# Mutating an antibody Fv against a Pseudomonas DUF6957 protein

The target is a DUF6957 family protein from Pseudomonas. Its site spans helices, strands and loops, mixing hydrophobic side chains with polar and charged groups.

Target sequence: MSQRFPQKPYCLIRDWTIFHIEVTADELSKVHATGQLPMVVFAHSVAEDSQGRFERGDWVRSTMCTSFNEGVLFETRNTVYALIGPGHEQPATLKEVFSFC

Starting antibody Fv: VH: QVQLQQSGPRLVRPSQTLSLTCAISGDSINSDIQLWSWIRQSPSRGLEWLGRTYPGQPSQNDYAVSVKSRITVNPDTSRNQFTLQLNSVTPEDTALYYCAREPVPDGPSRGLYFDYWGQGTLVTVSS VL: QSALTQPASVSGSPGQSITISCTGTSSDGVNINYVNWYQQHPDKAPKVLLYEVSKRASGVSSRFSGSKSGNTASLTISGLQAEDQADYHCSSYDSDLRVVFGGGTKLTVL

Backbone model:
């Protein structure tokens, strides 16, 4: 038993949209206080998931962003989403993000 | 392990405000996008979802149509708890009240369901 | 009237399989693809068994399975045991993410 715990899972995603969650000033302060950004990524197609949590071709919605390395890596508490190919960014409410079920 | 502990009065008079508190341990109310709900149960109506809070964005809270004019669900991040406030109660609001967590994991599923429930608080509305 | 309809009661003998239905109405916008199932023993809070029709919650026996056909989701309990005697509730979401519960089904183990 010499193997350490694995690195944070990664997920390669296509046809992605970064939603900038509409928040009040007070709400923004609360999001920042937890080390997060008011951003969620949605993707129509998973290309690969390092732990097999998502099937190829599945859609996925992230939780709140902790770090975004511009253009490439959208990190959340539990996953690093690698953005593949073209995508979009737009404002949204959380309810709008969840309504695409 | 996550636990939801409820508190509040068990008897409320008609026209008053019903107030219940749900204290969270083993998790943070604002650790990520998680949804926190109030649900009640009565013999005549079964389980009835009342509303939820988005603790980071409470301006976006959702409420059941039947109570939306009278209900507020308030998160309190400093005390790691959330409250139900139901105004202008009538005897028809007599029920067993539960709080529950509605997790939103990052990942493939957006299966919303209630994974942890409080112990329940029987609230009687009577003069 | 709930937008999700369940039979009021179901019964079965130990070792048998039983099925409980949960049917959405066409006019209410309830998404049958996200039906959840909860078990509730007397004097206890509900406990999630299945979510998203057929996915088992952590620690739930494989004796519990779920399916859908048309606008009906089904919970099947195989190898029925006395401890399965409880109330069973289905739930799902409408188009505004409001939660809808079925009326509940009392399962009696004979």
């Amino acid at each position: 038993m010499s193997q350490r715990f694995p690195q944070k899972p990664y997920c390669l995603i296509r046809d992605w949209t970064i939603f900038h969650i509409e928040v009040t000033a007070d709400e923004l302060s609360k999001v920042h206080a937890t080390g997060q950004l008011p951003m969620v990524v949605f993707a129509h197609s998973v290309a690969e998931d390092s732990q097999g949590r998502f099937e190829r071709g599945d859609w996925v919605r992230s939780t709140m962003c902790t770090s975004f390395n511009e253009g490439v890596l959208f990190e959340t508490r539990n996953t690093v989403y690698a953005l593949i190919g073209p995508g979009h960014e737009q404002p949204a409410t959380l309810k709008e993000v969840f309504s695409f079920c | 392990q996550v636990q939801l502990q409820q508190s509040g009065p068990r008897l409320v008079r008609p026209s008053q405000t019903l107030s219940l508190t749900c204290a969270i341990s083993g998790d943070s109310i604002n650790s990520d996008i998680q949804l926190w709900s109030w649900i009640r149960q009565s013999p005549s109506r079964g389980l009835e979802w009342l509303g939820r809070t988005y603790p980071g964005q409470p301006s976006q809270n959702d409420y059941a149509v039947s109570v939306k004019s009278r209900i507020t669900v308030n998160p309190d991040t400093s005390r790691n708890q959330f409250t139900l406030q139901l105004n202008s109660v009538t005897p028809e609001d007599t029920a067993l009240y539960y709080c529950a967590r509605e997790p939103v994991p990052d990942g493939p599923s957006r299966g919303l369901y209630f994974d942890y429930w409080g112990q329940g608080t029987l609230v009687t509305v009577s003069s | 009237q709930s937008a999700l309809t369940q039979p009021a009661s179901v019964s079965g003998s130990p070792g048998q399989s039983i099925t409980i239905s949960c049917t959405g109405t066409s006019s209410d916008g309830v998404n049958i693809n996200y039906v959840n199932w909860y078990q509730q023993h007397p004097d206890k809070a509900p406990k999630v068994l299945l979510y998203e029709v057929s996915k088992r919650a952590s620690g739930v026996s494989s004796r519990f399975s779920g399916s859908k056909s048309g606008n009906t989701a089904s919970l099947t309990i195989s190898g029925l045991q006395a401890e399965d005697q409880a109330d069973y509730h289905c739930s799902s979401y409408d188009s505004d993410l409001r939660v809808v519960f079925g009326g509940g089904t009392k399962l009696t183990v004979l």

Binder residues are marked HC (heavy chain) or LC (light chain), and unmarked residues belong to the target. Numbering runs sequentially along each chain. All structures and effects described here come from computation, not measurement. Each design is made from, and compared with, the working design: the best so far.

## Design 1

Q: How does HC P105K alter the interaction with the target?

A: The predicted interaction is enhanced. The proline, in CDR-H3, only grazes R61 and T63, whereas the lysine hydrogen-bonds to R61 through its backbone. Proline restricts the backbone and lacks an amide hydrogen, so its removal may matter more than the added charge. This becomes the working design.

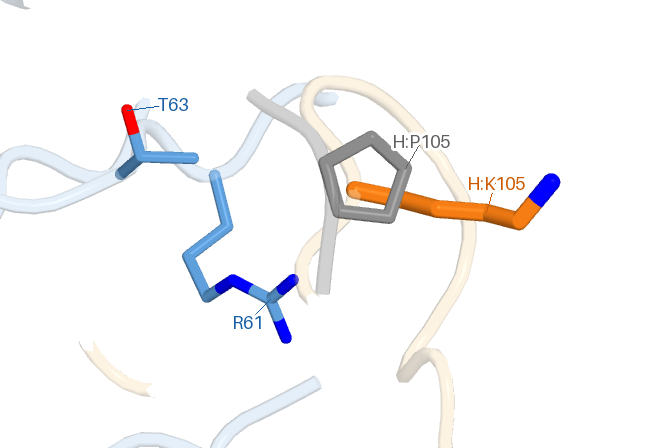
HC P105K beside target R61 and T63, with the old side chain gray, the new one orange and target residues blue. Dashes in these pictures mark polar contacts in a single prediction; only those that persist from model to model count as bonds in the text.

## Design 2

Q: How does HC S59Y + LC D96E alter recognition of the target?

A: Predicted recognition worsens sharply. The serine's backbone and side chain both hydrogen-bond to E27, while tyrosine finds no stable contact. LC E96 keeps a backbone bond to K95 and adds a salt bridge. Losing the E27 bonds may outweigh that gain, but neither mutation is tested alone.

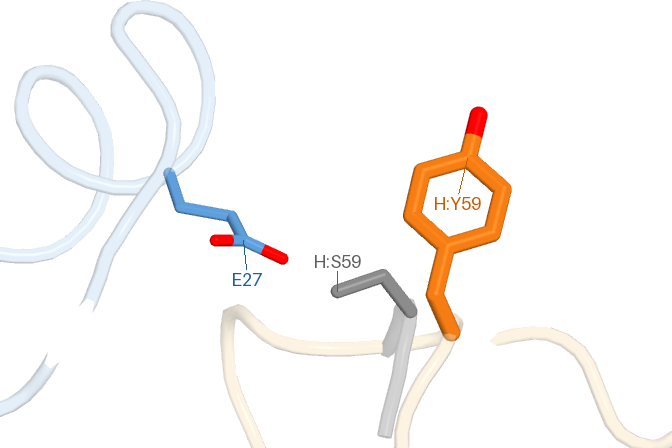
HC S59Y beside target E27.

## Design 3

Q: Does binding survive HC Q60Y + HC G107F intact?

A: No, it is predicted to weaken. HC position 60 rests against T93 either way. The phenylalanine contacts R53 but gives up glycine's backbone-to-backbone hydrogen bond with R61, and HC K105 loses its R61 bond too. Disturbed backbone pairing is a plausible cause.

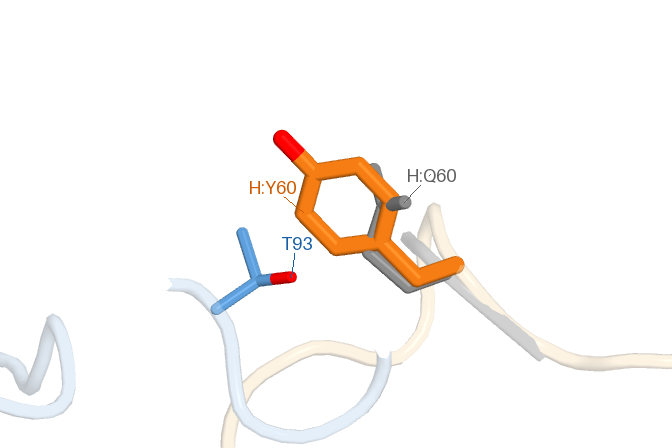
HC Q60Y beside target T93, with the old binder overlaid on the new pose.

## Design 4

Q: What's the binding verdict on HC I33V + HC S109A?

A: Unfavorable: much weaker predicted binding. Valine keeps isoleucine's contacts with M64, L94 and F98. Alanine, replacing a loosely engaged serine, gains a backbone bond to R61 and contact with F100. Hydrogen bonds from HC S31 to R77 and HC R110 to F98 disappear, but the contacts do not readily explain so large a drop.

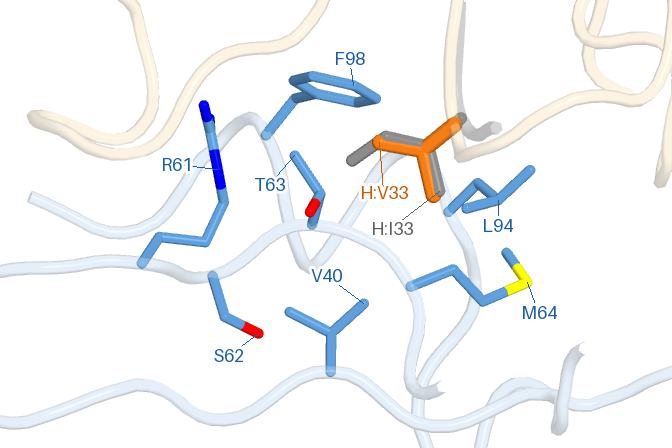
HC I33V among target residues including M64, L94 and F98.

## Design 5

Q: State how HC S31D + HC P108R alters the interaction.

A: It leaves the predicted interaction about the same. The aspartate trades a backbone bond to R77 for a salt bridge. The arginine retains proline's packing against F54 and W59, adding a salt bridge to D58 and a bond to the W59 backbone. The cost of taking these charges out of water may cancel their benefit. Neither mutation is kept.

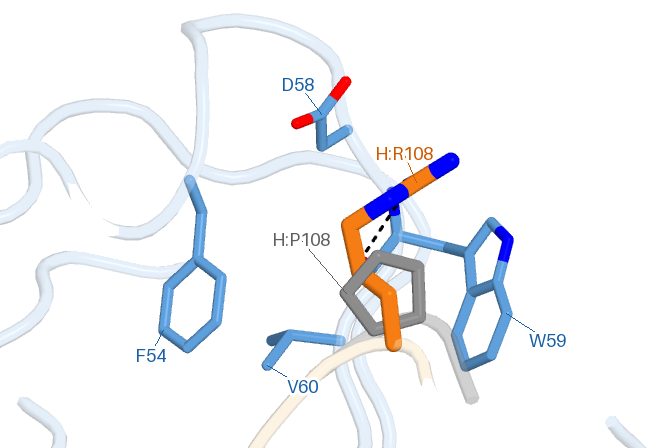
HC P108R beside target F54, D58, W59 and V60.

## Design 6

Q: How does HC P108N + LC L97Q alter recognition?

A: Predicted recognition is essentially unchanged. Asparagine still lies against F54 and W59 and adds a hydrogen bond to D58, while glutamine contacts K95 as leucine does. Both positions appear to accept polar replacements that preserve packing. The working design stays as it is.

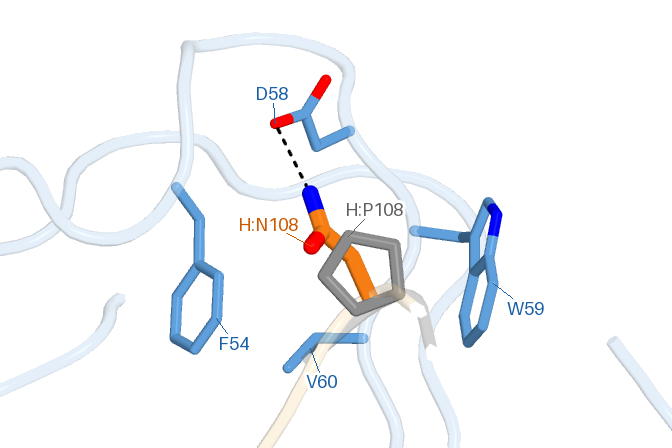
HC P108N beside target F54, D58, W59 and V60.

## Design 7

Q: Does binding survive HC Y54R + HC L112T intact?

A: No, it is predicted to weaken greatly. In the working design, the tyrosine lies against L94, K95 and F98, and the leucine also meets F98. The variant cannot be placed reliably, so its contacts are unknown. Reduced hydrophobic cover for F98, or a positive charge near K95, could be responsible.

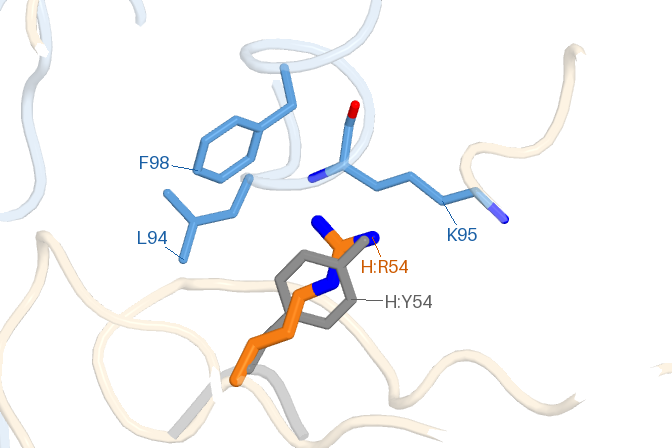
HC Y54R beside target L94, K95 and F98, with the variant overlaid on the earlier design's pose.

## Design 8

Q: What's the binding verdict on HC G107L?

A: Unfavorable: weaker predicted binding. Leucine loses glycine's backbone bond with R61 and only brushes F54, W59, V60 and R61. Farther away, HC P58 and HC S59 let go of E27. This single mutation suggests that glycine's small size or flexibility lets CDR-H3 pair with the target backbone.

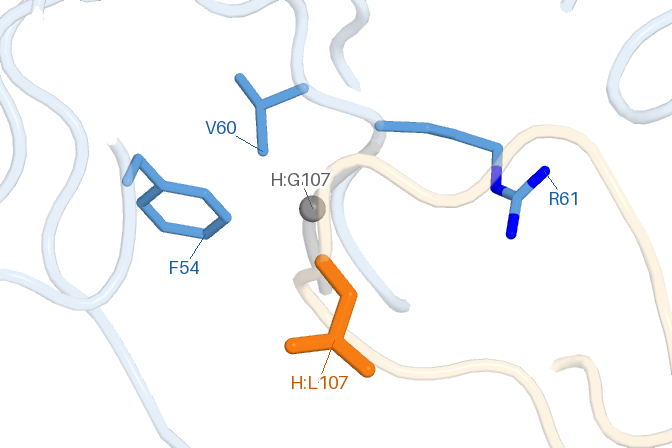
HC G107L beside target F54, V60 and R61.

## Design 9

Q: State how HC Y54E + HC G56V alters the interaction.

A: The predicted interaction is enhanced. Glutamate keeps only L94 of tyrosine's packing partners, but valine settles against E27 and V31, where glycine hardly reaches the helix. HC D27 also gains a salt bridge to R77. Filling the space beside the helix may outweigh the lost aromatic packing. Both mutations enter the working design.

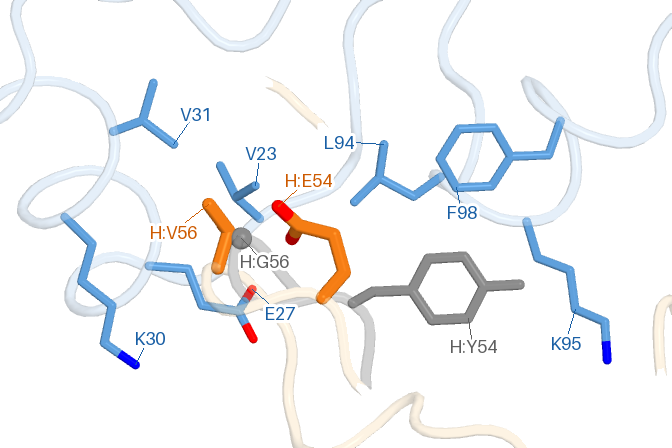
HC Y54E + HC G56V among target residues including E27, V31, L94 and F98.

## Design 10

Q: How does HC E54Y + HC V56Y alter recognition?

A: Predicted recognition improves. The restored HC Y54 regains K95 and F98 alongside L94. HC Y56 reaches beyond valine's E27 and V31 patch, lying against K30, V31 and M64 and hydrogen-bonding to T34 and Q36. A ring tipped with a hydroxyl seems well suited to this partly polar surface. HC D32 also takes over the R77 salt bridge from HC D27. This becomes the working design.

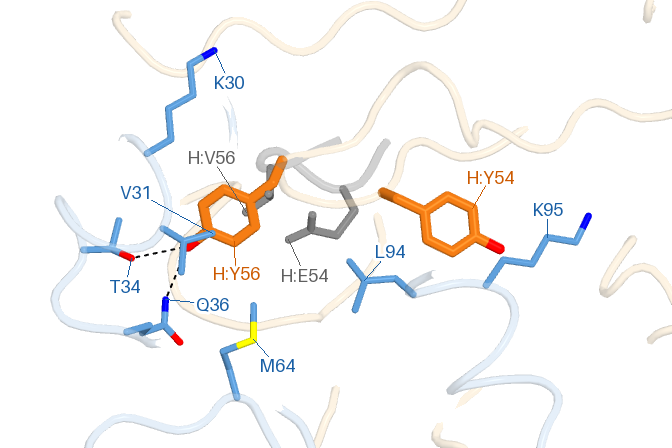
HC E54Y + HC V56Y among target K30, V31, T34, Q36, M64, L94 and K95.

## Design 11

Q: Does binding survive HC D106P + HC S109D intact?

A: No, it is predicted to weaken. HC D106 hydrogen-bonds to T63, T76, T79 and Y81, a hydroxyl cluster that suits a carboxylate. Proline offers only packing against F54 and T63. HC D109 also loses serine's backbone bond to R61, so both mutations may contribute.

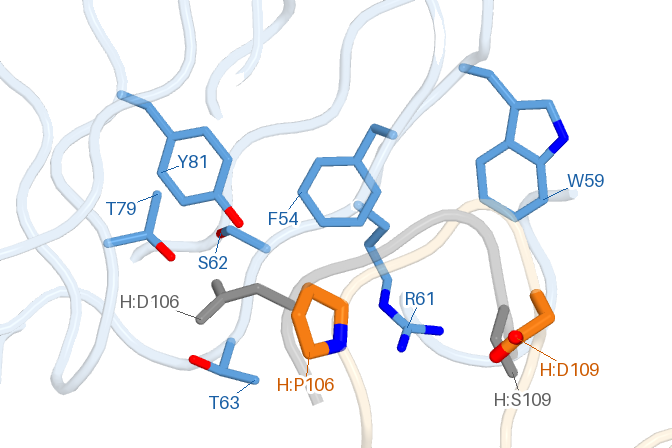
HC D106P + HC S109D among target residues including R61, T63, T79 and Y81.

## Design 12

Q: What's the binding verdict on HC D32M?

A: Unfavorable: much weaker predicted binding. The aspartate sits against T63, bonds to the M64 backbone and forms a salt bridge with R77. Uncharged methionine makes only glancing contacts, and HC D106 loses part of its hydrogen-bond network. The short carboxylate probably anchors CDR-H1 and helps seat CDR-H3.

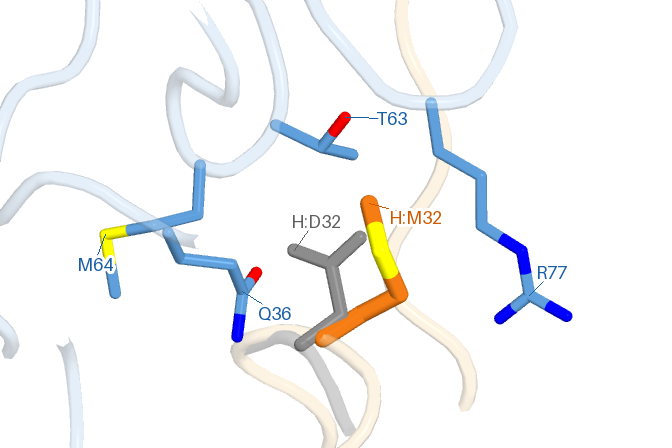
HC D32M beside target Q36, T63, M64 and R77.

## Design 13

Q: State how HC D106E + HC G107E alters the interaction.

A: The predicted interaction is diminished. HC E106 preserves aspartate's hydrogen bonds and adds a salt bridge to R53. However, HC E107 loses glycine's bond with R61, and HC K105 and HC S109 lose theirs too. Given Design 8, replacing glycine is the likelier cause.

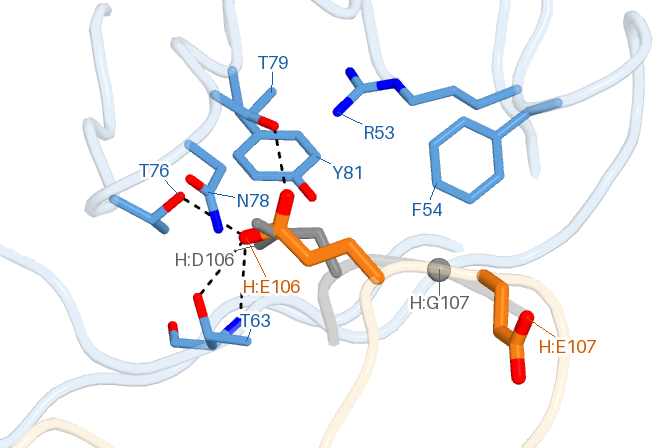
HC D106E + HC G107E among target residues including R53, T63, T76, T79 and Y81.

## Design 14

Q: How does HC L35I + HC P108G alter recognition?

A: Predicted recognition worsens. Isoleucine keeps leucine's contact with F98, but glycine gives up proline's packing against F54 and W59. Arginine and asparagine preserve that packing in Designs 5 and 6, so HC position 108 may simply need a side chain. HC L35I could also contribute.

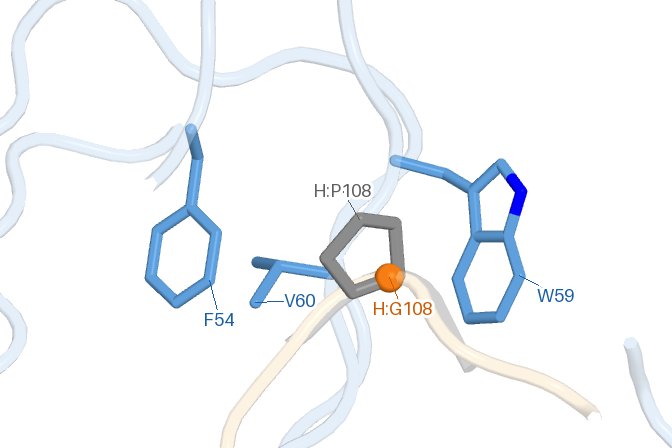
HC P108G beside target F54, W59 and V60.

## Design 15

Q: Does binding survive HC I33V + LC L97S intact?

A: No, it is predicted to weaken greatly. Valine again retains M64, L94 and F98, and serine bonds to the F100 backbone, whereas leucine makes little contact. However, HC L35 and HC Y54 both lose F98. Designs 4 and 15 share HC I33V, suggesting that isoleucine's extra carbon matters, although it is never removed alone.

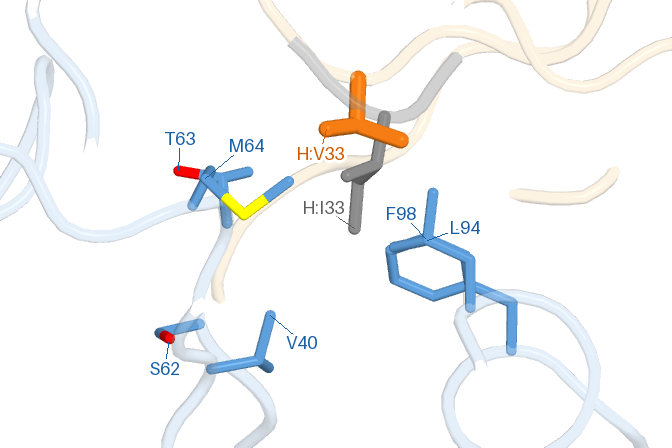
HC I33V among target residues including M64, L94 and F98.

## Design 16

Q: What's the binding verdict on HC S31A + HC G107R?

A: Unfavorable: much weaker predicted binding. Alanine keeps serine's backbone bond to Q36 but loses the one to R77. Arginine forfeits glycine's pairing with R61 and merely skims F54. This fits a preference for glycine, though the blame may be shared.

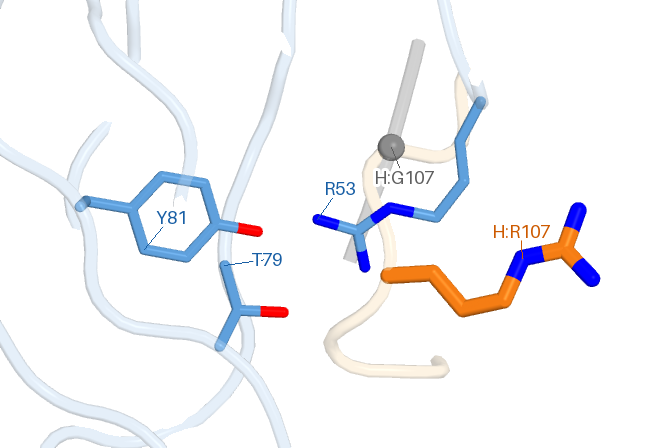
HC G107R beside target R53, T79 and Y81, with the old binder overlaid on the new pose.

## Design 17

Q: State how HC Q57L + HC G107W alters the interaction.

A: The predicted interaction is greatly diminished. Leucine exchanges glutamine's bond to the E22 backbone for packing against V23, E27 and L94, while HC Y56 loses its T34 hydrogen bond. Tryptophan loses glycine's R61 bond and scarcely meets F54. Its bulk probably disrupts the loop, though the two effects cannot be separated.

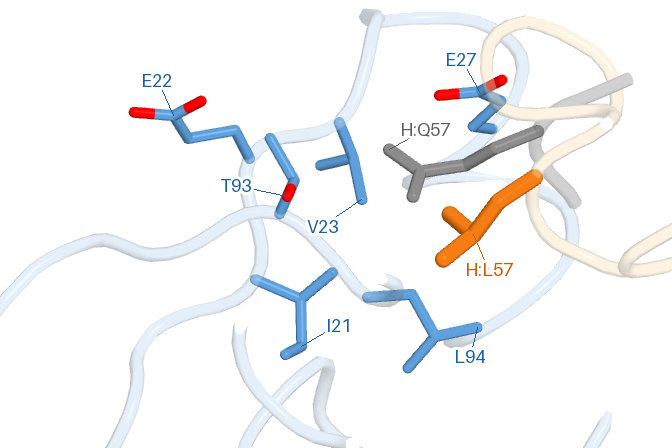
HC Q57L among target residues including E22, V23, E27 and L94.

## The resulting binder

Design 10 is the best overall and is predicted to bind far better than the start. Its net mutations are HC G56Y + HC P105K. Because it differs from Design 1 only at HC position 56, the gain between them belongs to that tyrosine.

Final sequence: VH: QVQLQQSGPRLVRPSQTLSLTCAISGDSINSDIQLWSWIRQSPSRGLEWLGRTYPYQPSQNDYAVSVKSRITVNPDTSRNQFTLQLNSVTPEDTALYYCAREPVKDGPSRGLYFDYWGQGTLVTVSS VL: QSALTQPASVSGSPGQSITISCTGTSSDGVNINYVNWYQQHPDKAPKVLLYEVSKRASGVSSRFSGSKSGNTASLTISGLQAEDQADYHCSSYDSDLRVVFGGGTKLTVL

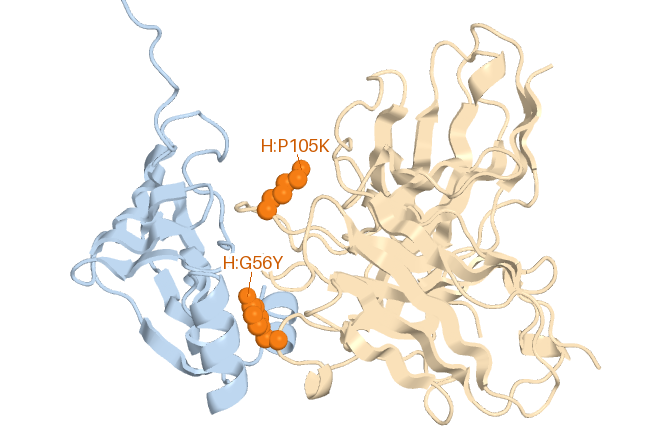
The final complex, with the target pale blue, the binder pale orange and side chains that differ from the start as orange spheres.

## What this target wants

The predictions favor an interface carried mainly by the heavy chain. At its hydrophobic centre, HC I33, HC L35, HC Y54 and HC L112 gather around F98. Nearby, tyrosine is the best residue tried at HC position 56, combining packing with hydrogen bonds to T34 and Q36.

They also favor acidic anchors: HC D32 for R77 and the M64 backbone, and HC D106 for the hydroxyl cluster. HC D62 pairs with K95, although its importance is untested. CDR-H3 does best with its backbone bonded to R61, lysine in place of proline at HC position 105, glycine at HC 107, and a side chain at HC 108 that reaches F54 and W59.

The clearest things to avoid are replacing HC G107 and removing the HC D32 carboxylate. Paired mutations also caution against shortening HC I33, enlarging HC S59, placing proline at HC 106, and combining HC Y54R + HC L112T. An added salt bridge does not by itself ensure stronger predicted binding.